Q: The target is the transcriptional regulator VpsT from Moritella: MSDYPNVVLLSQPSLQVATLVSCLRAKLDIPVQQLREVAEVERISIDDNLLLLVDTDNLSAISQEQLKNKLKQYHGMFRLALINLSDDTTMENISTWPSIFGVFNKRDELDVVCKGIQKITEGEFWMPRRTLSSLISIYRSTKAVDLDRKPELTTREQEILRQLMTGSSNLEIADTLYVSEHTIKSHLYNVFKKIKVKNRLQAVSWAKENLI

The starting minibinder is: MRETVLRVFDFIQEQADRHEDPDEPGRSPSVGELMRRIQAILALDPSPEAERRLVAALERAREDAAARRAASGEQ

Structure prediction before any mutation:
Amino acid sequence: MSDYPNVVLLSQPSLQVATLVSCLRAKLDIPVQQLREVAEVERISIDDNLLLLVDTDNLSAISQEQLKNKLKQYHGMFRLALINLSDDTTMENISTWPSIFGVFNKRDELDVVCKGIQKITEGEFWMPRRTLSSLISIYRSTKAVDLDRKPELTTREQEILRQLMTGSSNLEIADTLYVSEHTIKSHLYNVFKKIKVKNRLQAVSWAKENLI
Amino acid sequence: MRETVLRVFDFIQEQADRHEDPDEPGRSPSVGELMRRIQAILALDPSPEAERRLVAALERAREDAAARRAASGEQ
């Protein structure tokens, strides 16, 4: 059973923000932690229960880029929504935010924003059909195209993976390739990082699907 | 993997194209789970394990969509 939602709002103080926070706390019984600066994001836990609300109207472009860079390593591990978006914000810009689950325009009514945030905490995402279609189109053309590219493995790394597929131990592979067992362990560490697996079984599975 | 991700995108788009309350652009939690898993795959973890979990989530989302259609009387 998951923990309760952890809603964190990153914004400078304003009457609009105070009103939104009051709505979430009092009307929807959603606790909200408020942060003023990007540096404070280091103090929060980034996990499945996090919903990070980012007030783009009150963060400089430099601060927004710093935040995106910090969050990109957690892409898909939390939820993020942008609030107070201006009409000038492009889909290309929106698509650069990791873990985007919602967009709320500066002109959206408070009740709509509160309802949307509630729905995001319940596991939904909240964006208009045209926004979602544009986001998917961008993901297709910029990110999905690389999914079938194989990592660049050296000739030795490929040979080690082929030996793993036969069930050979590290010592047996070392004997076959005329190197030390320590050398094999070092190559396996690099291979596991390159193909993004945690253990030998996963590496064998990867090799069966990706090597001839 | 790419084919699986593209099928999930098609499903998400199809759900968005169906009846949607003009005042509530949200999507069901099962579609939200698909979005979360795709974002993780695209950025961090295009592993076979992530693909298997994405396929399972797609199956659940299809079942949820069918149940919603039956409950609403929609064909």

A: All structures and outcomes here are a model's predictions, not measurements, and real binding may differ.

Q: Does the binder hold the target more tightly with I12F and L44H?

A: Seemingly not; its predicted grip loosens greatly. In the starting binder, I12 on helix 1 rests against target L132 and I136, and L44 on helix 2 against target Q73 and H75. The variant cannot be placed reliably. A bulky phenylalanine may crowd the hydrophobic patch, but either mutation could be responsible. Neither is kept.

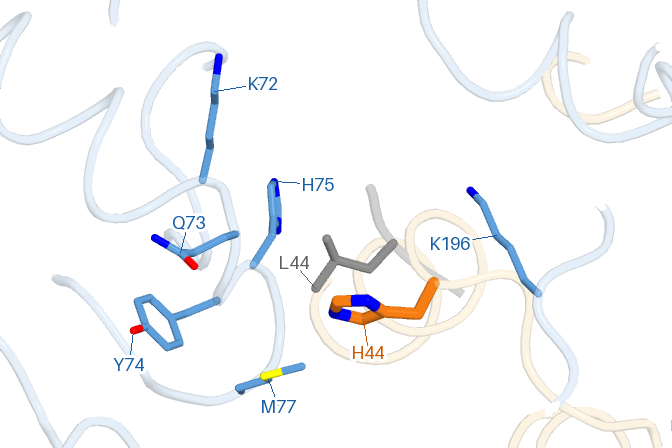
L44H laid onto the earlier pose near target Q73 and H75, with the old side chain gray, the new orange and target residues blue. Each close-up shows one of several predicted models, with close polar atoms joined by dashes; the description keeps to bonds found in a majority of the models.

Q: What do F9L and I12V do to binding?

A: They are predicted to enhance it, giving the best design so far. Both helix 1 positions keep their target partners: I136, Y139 and R140 for L9, and L132 and I136 for V12. Binder Q13 now also touches target I136, and binder I38 reaches target Y139, although binder R27 and Q39 lose backbone hydrogen bonds. Smaller hydrophobic side chains may let the helices settle closer.

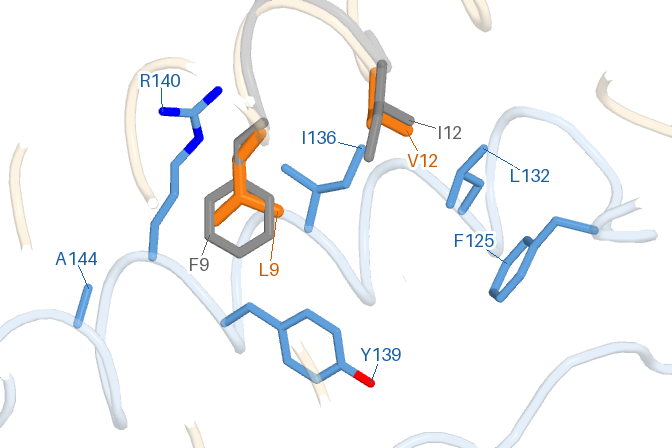
F9L and I12V beside target L132, I136, Y139 and R140.

Q: Is adding I38K and L42F favourable or unfavourable?

A: Strongly unfavourable in the prediction, so both are dropped. I38 and L42, on helix 2, lie against target Y139, and the variant has no dependable pose. Burying a lysine's charge or fitting in a rigid ring could each disturb that packing.

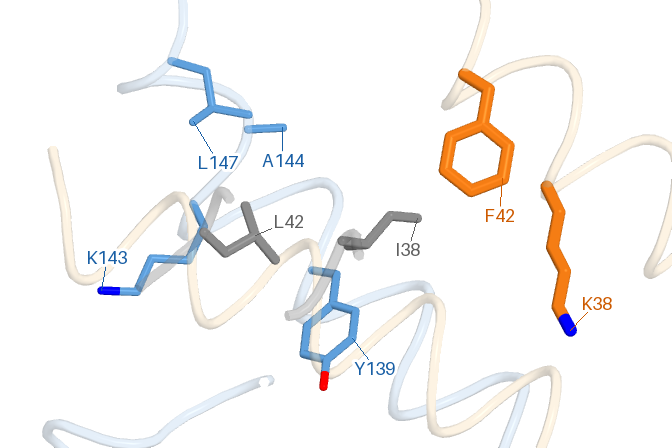
I38K and L42F laid onto the earlier pose near target Y139 and L147.

Q: Do Q13E and L42E make the binder stickier?

A: No, it is predicted to be far less sticky, and neither stays. Position 13 trades its hydrogen bond to target S133 for a salt bridge with target R140. Position 42 leaves target Y139 for H75 and K143, while binder R36 loses target G76. The new polar contacts apparently cannot repay these losses.

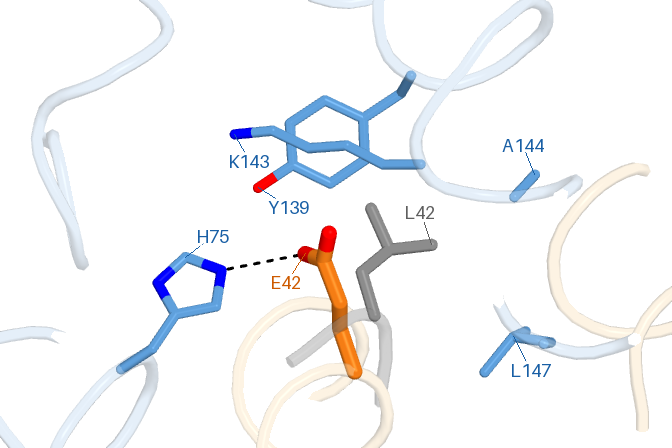
L42E among target H75, Y139 and K143.

Q: Does G32Q tighten the grip?

A: Seemingly not; the modelled grip is much looser, so glycine stays. G32 on helix 2 only grazes target F101, G123 and F125. Glutamine adds packing and a hydrogen bond to the backbone of target E124, but the binder's loop loses its backbone pairing, from P25 to target M127 and from R27 to target F125. Having no side chain probably allows a close approach here.

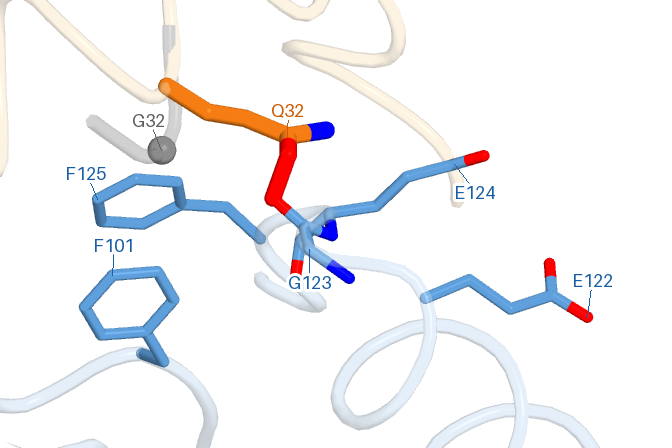
G32Q beside target G123, E124 and F125.

Q: What is the consequence of D45G for binding?

A: Enhanced predicted binding, so it joins the best design so far. Neither residue at this loop position makes lasting contact with the target, so the contacts do not explain the gain. Glycine might ease the turn after helix 2.

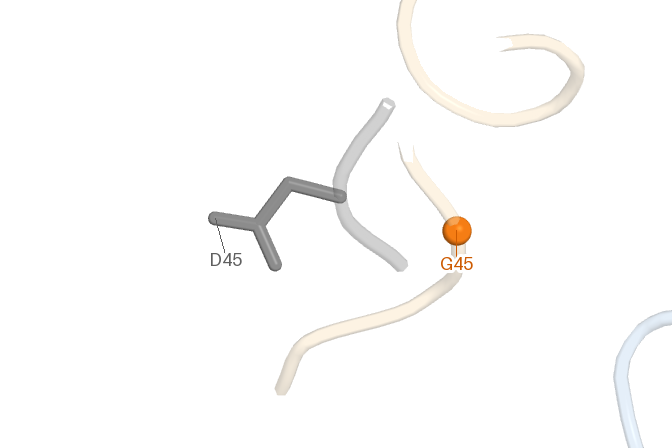
D45G, with no target residue near enough to be drawn.

Q: Does A16W count as favourable or unfavourable?

A: It is computed to be highly unfavourable, and alanine stays. This helix 1 position keeps its backbone hydrogen bond to target R129, and tryptophan adds packing against target F125, R129 and L132. Yet the binder's loop again loses its backbone pairing with target F125 and M127, suggesting that the large ring wedges it away.

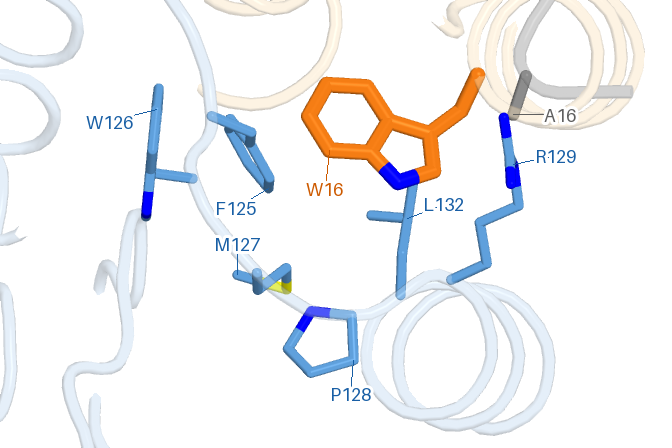
A16W near target F125, R129 and L132, with the old binder laid onto the new pose.

Q: Is the binder stickier with R27M and A43E?

A: No, about equally sticky by prediction, so neither is adopted. In the loop, M27 keeps the backbone pairing with target F125 and the packing against F125 and L132, but lacks arginine's hydrogen bond to target M127. On helix 2, E43 touches target Q73 as well as H75. Position 27 appears not to need a charge.

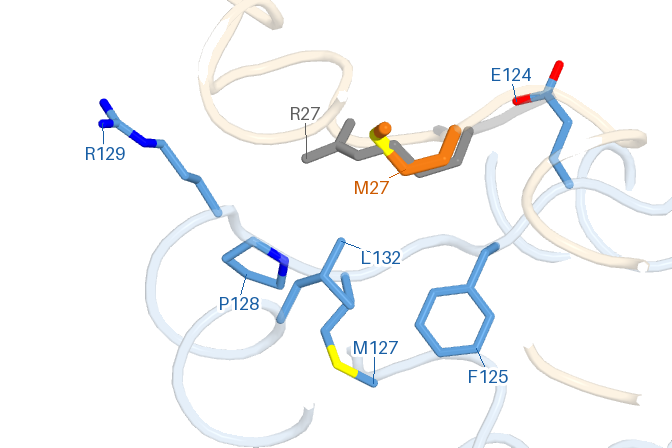
R27M beside target F125, M127 and L132.

Q: Do P29Q and A40M give a firmer hold?

A: Seemingly not; the expected hold is similar, and both are left behind. At the start of helix 2, position 29 moves from target G123 and E124 to E122 and G123, hydrogen bonding to the E122 backbone. M40 leans on target G76, which alanine only brushes. The extra contacts bring no evident benefit.

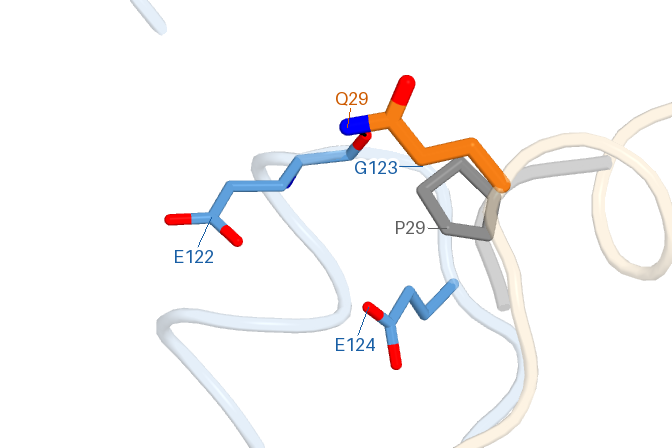
P29Q near target E122, G123 and E124, with the old binder laid onto the new pose.

Q: How would you summarise the effect of R36K and Q39S?

A: Reduced predicted binding, so neither helix 2 mutation is kept. K36 gains a salt bridge with target D48 but loses the hydrogen bond to the backbone of target G76. Q39 packs against target S99 and Y139 and hydrogen bonds to Y139 and the I100 backbone, whereas serine bonds only to the S99 backbone. It is probably too short to span that site.

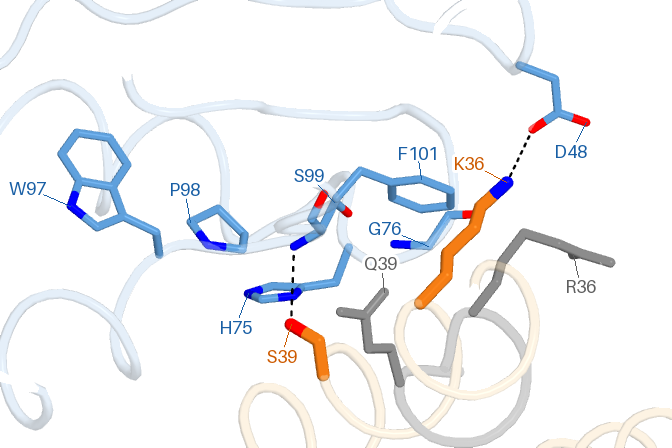
R36K and Q39S near target D48, G76, S99 and F101.

Q: Are D17P and G32Y favourable or unfavourable?

A: Very unfavourable, the model predicts, and both are discarded. Y32 presses against target R79, F101 and G123, the binder shifts, and its P25 loses target M127. Position 17 only skims the target before and after, but proline could distort helix 1. The tyrosine may echo the trouble with G32Q, though this step cannot separate the causes.

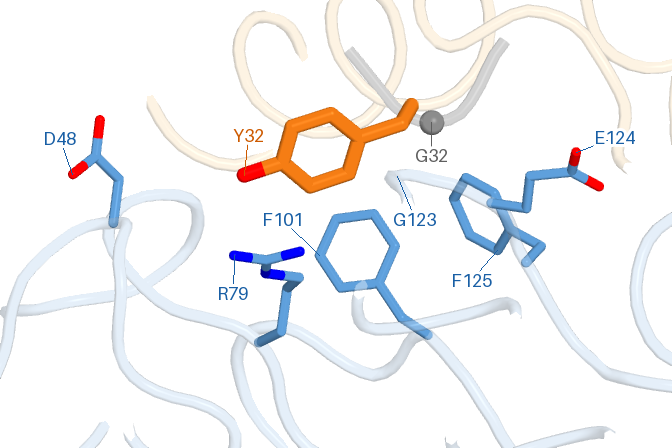
G32Y beside target R79, F101 and G123.

Q: Do L6A and R27L make it stickier?

A: Yes, stickier in the prediction, and this becomes the best design so far. On helix 1, A6 gives up most of leucine's contact with target R140. L27 keeps the backbone pairing with target F125, but loses arginine's packing and its hydrogen bond to target M127. Binder E24 gains packing against target K115, while binder R2 and P25 lose backbone hydrogen bonds. These mostly lost contacts do not explain the improvement.

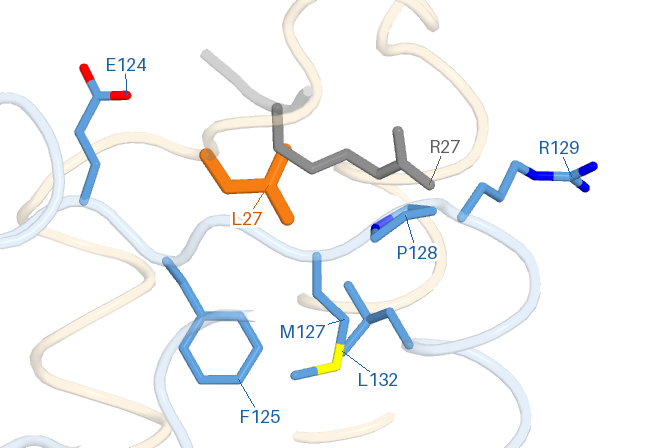
R27L beside target F125, M127 and L132.

Q: Does it hold on more tightly with P29I and S47N?

A: Seemingly not; the computed grip loosens, so neither stays. I29 touches target E122 in place of E124, and loop position 47 loses its faint contact with target N210. Proline may suit the start of helix 2 better than branched isoleucine, although the step with P29Q suggests it is not essential.

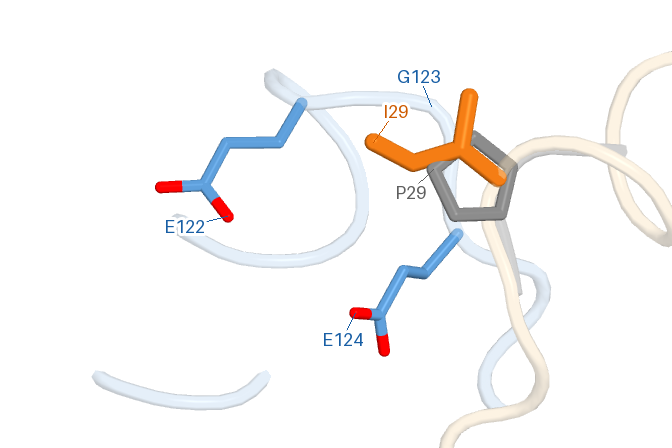
P29I beside target E122, G123 and E124.

Q: What does S47A alone do to binding?

A: Predicted binding is essentially unaltered, and serine stays. Alanine also gives up the glancing contact with target N210, so that contact probably matters little. This hints that P29I causes the previous decline, without clearing the asparagine.

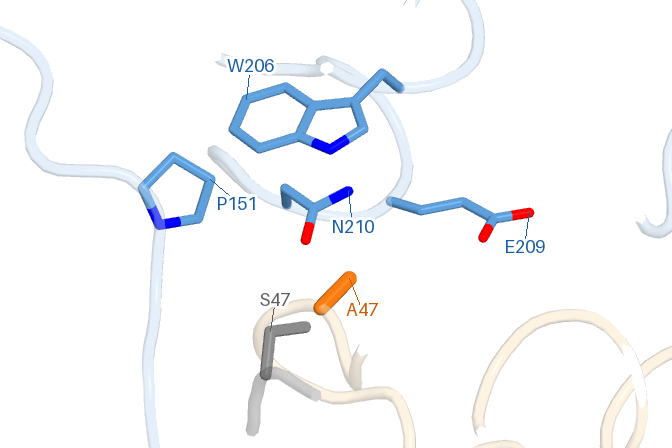
S47A near target E209 and N210.

Q: Is R2E with E24L favourable or unfavourable?

A: Neither; the pair looks neutral in the model and is not carried forward. On helix 1, position 2 loses its salt bridge with target D148 but still touches L147. In the loop, position 24 loses target K115 but still touches W126. The pose shifts, yet these salt bridges appear dispensable.

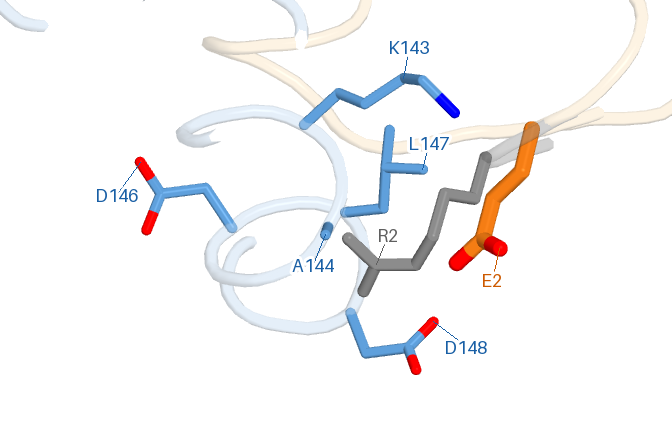
R2E near target L147 and D148.

Q: Do G32K and P48N increase stickiness?

A: No, the variant is expected to be far less sticky, and both are dropped. No trustworthy pose emerges. P48 on helix 3 has no stable target contact to lose, while G32 sits close to target F101, G123 and F125. Given the glutamine and tyrosine variants, lysine is the likelier cause.

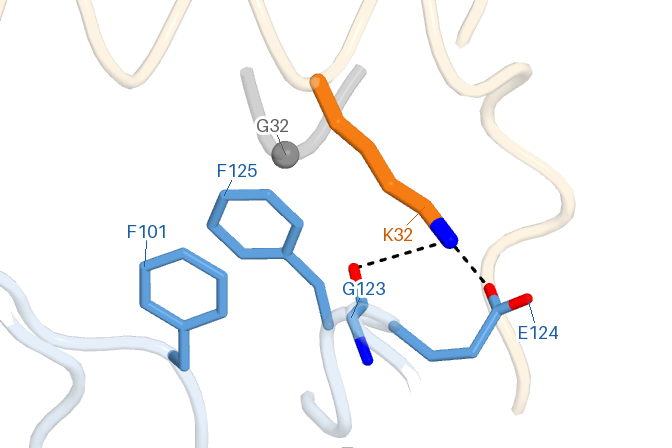
G32K beside target F101, G123 and F125.

Q: Which design is best overall?

A: The one carrying L6A, F9L, I12V, R27L and D45G. It is predicted to bind far better than the start, with a confidently modelled interface: MRETVARVLDFVQEQADRHEDPDEPGLSPSVGELMRRIQAILALGPSPEAERRLVAALERAREDAAARRAASGEQ

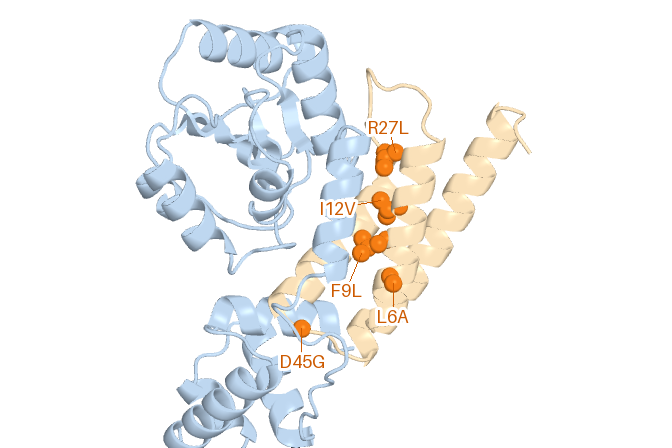
The final complex, with the target pale blue, the binder pale orange and side chains that differ from the start as orange spheres.

Q: What does this target want from a binder?

A: On helix 1, the predictions favour modest hydrophobic side chains, L9 and V12, against target L132, I136 and Y139. Beside them, binder Q13 hydrogen bonds to target S133, and binder D10 and D17 form salt bridges with target R140 and R129.

In the loop, they favour backbone pairing between position 27 and target F125, which arginine, methionine and leucine all supply, with binder P25 resting against target W126.

On helix 2, they favour aliphatic I38 and L42 against target Y139, and long polar R36 and Q39 reaching the target backbone at G76 and I100. Much of this rests on paired mutations, so individual contributions are uncertain.

The clearest predicted preference is to keep binder G32 and A16 small, since larger residues there can add contacts while displacing the loop. Variants with an aromatic residue at binder position 12 or 42, a charge at 38 or 42, or proline at 17 also fare poorly, so the predictions favour avoiding those too.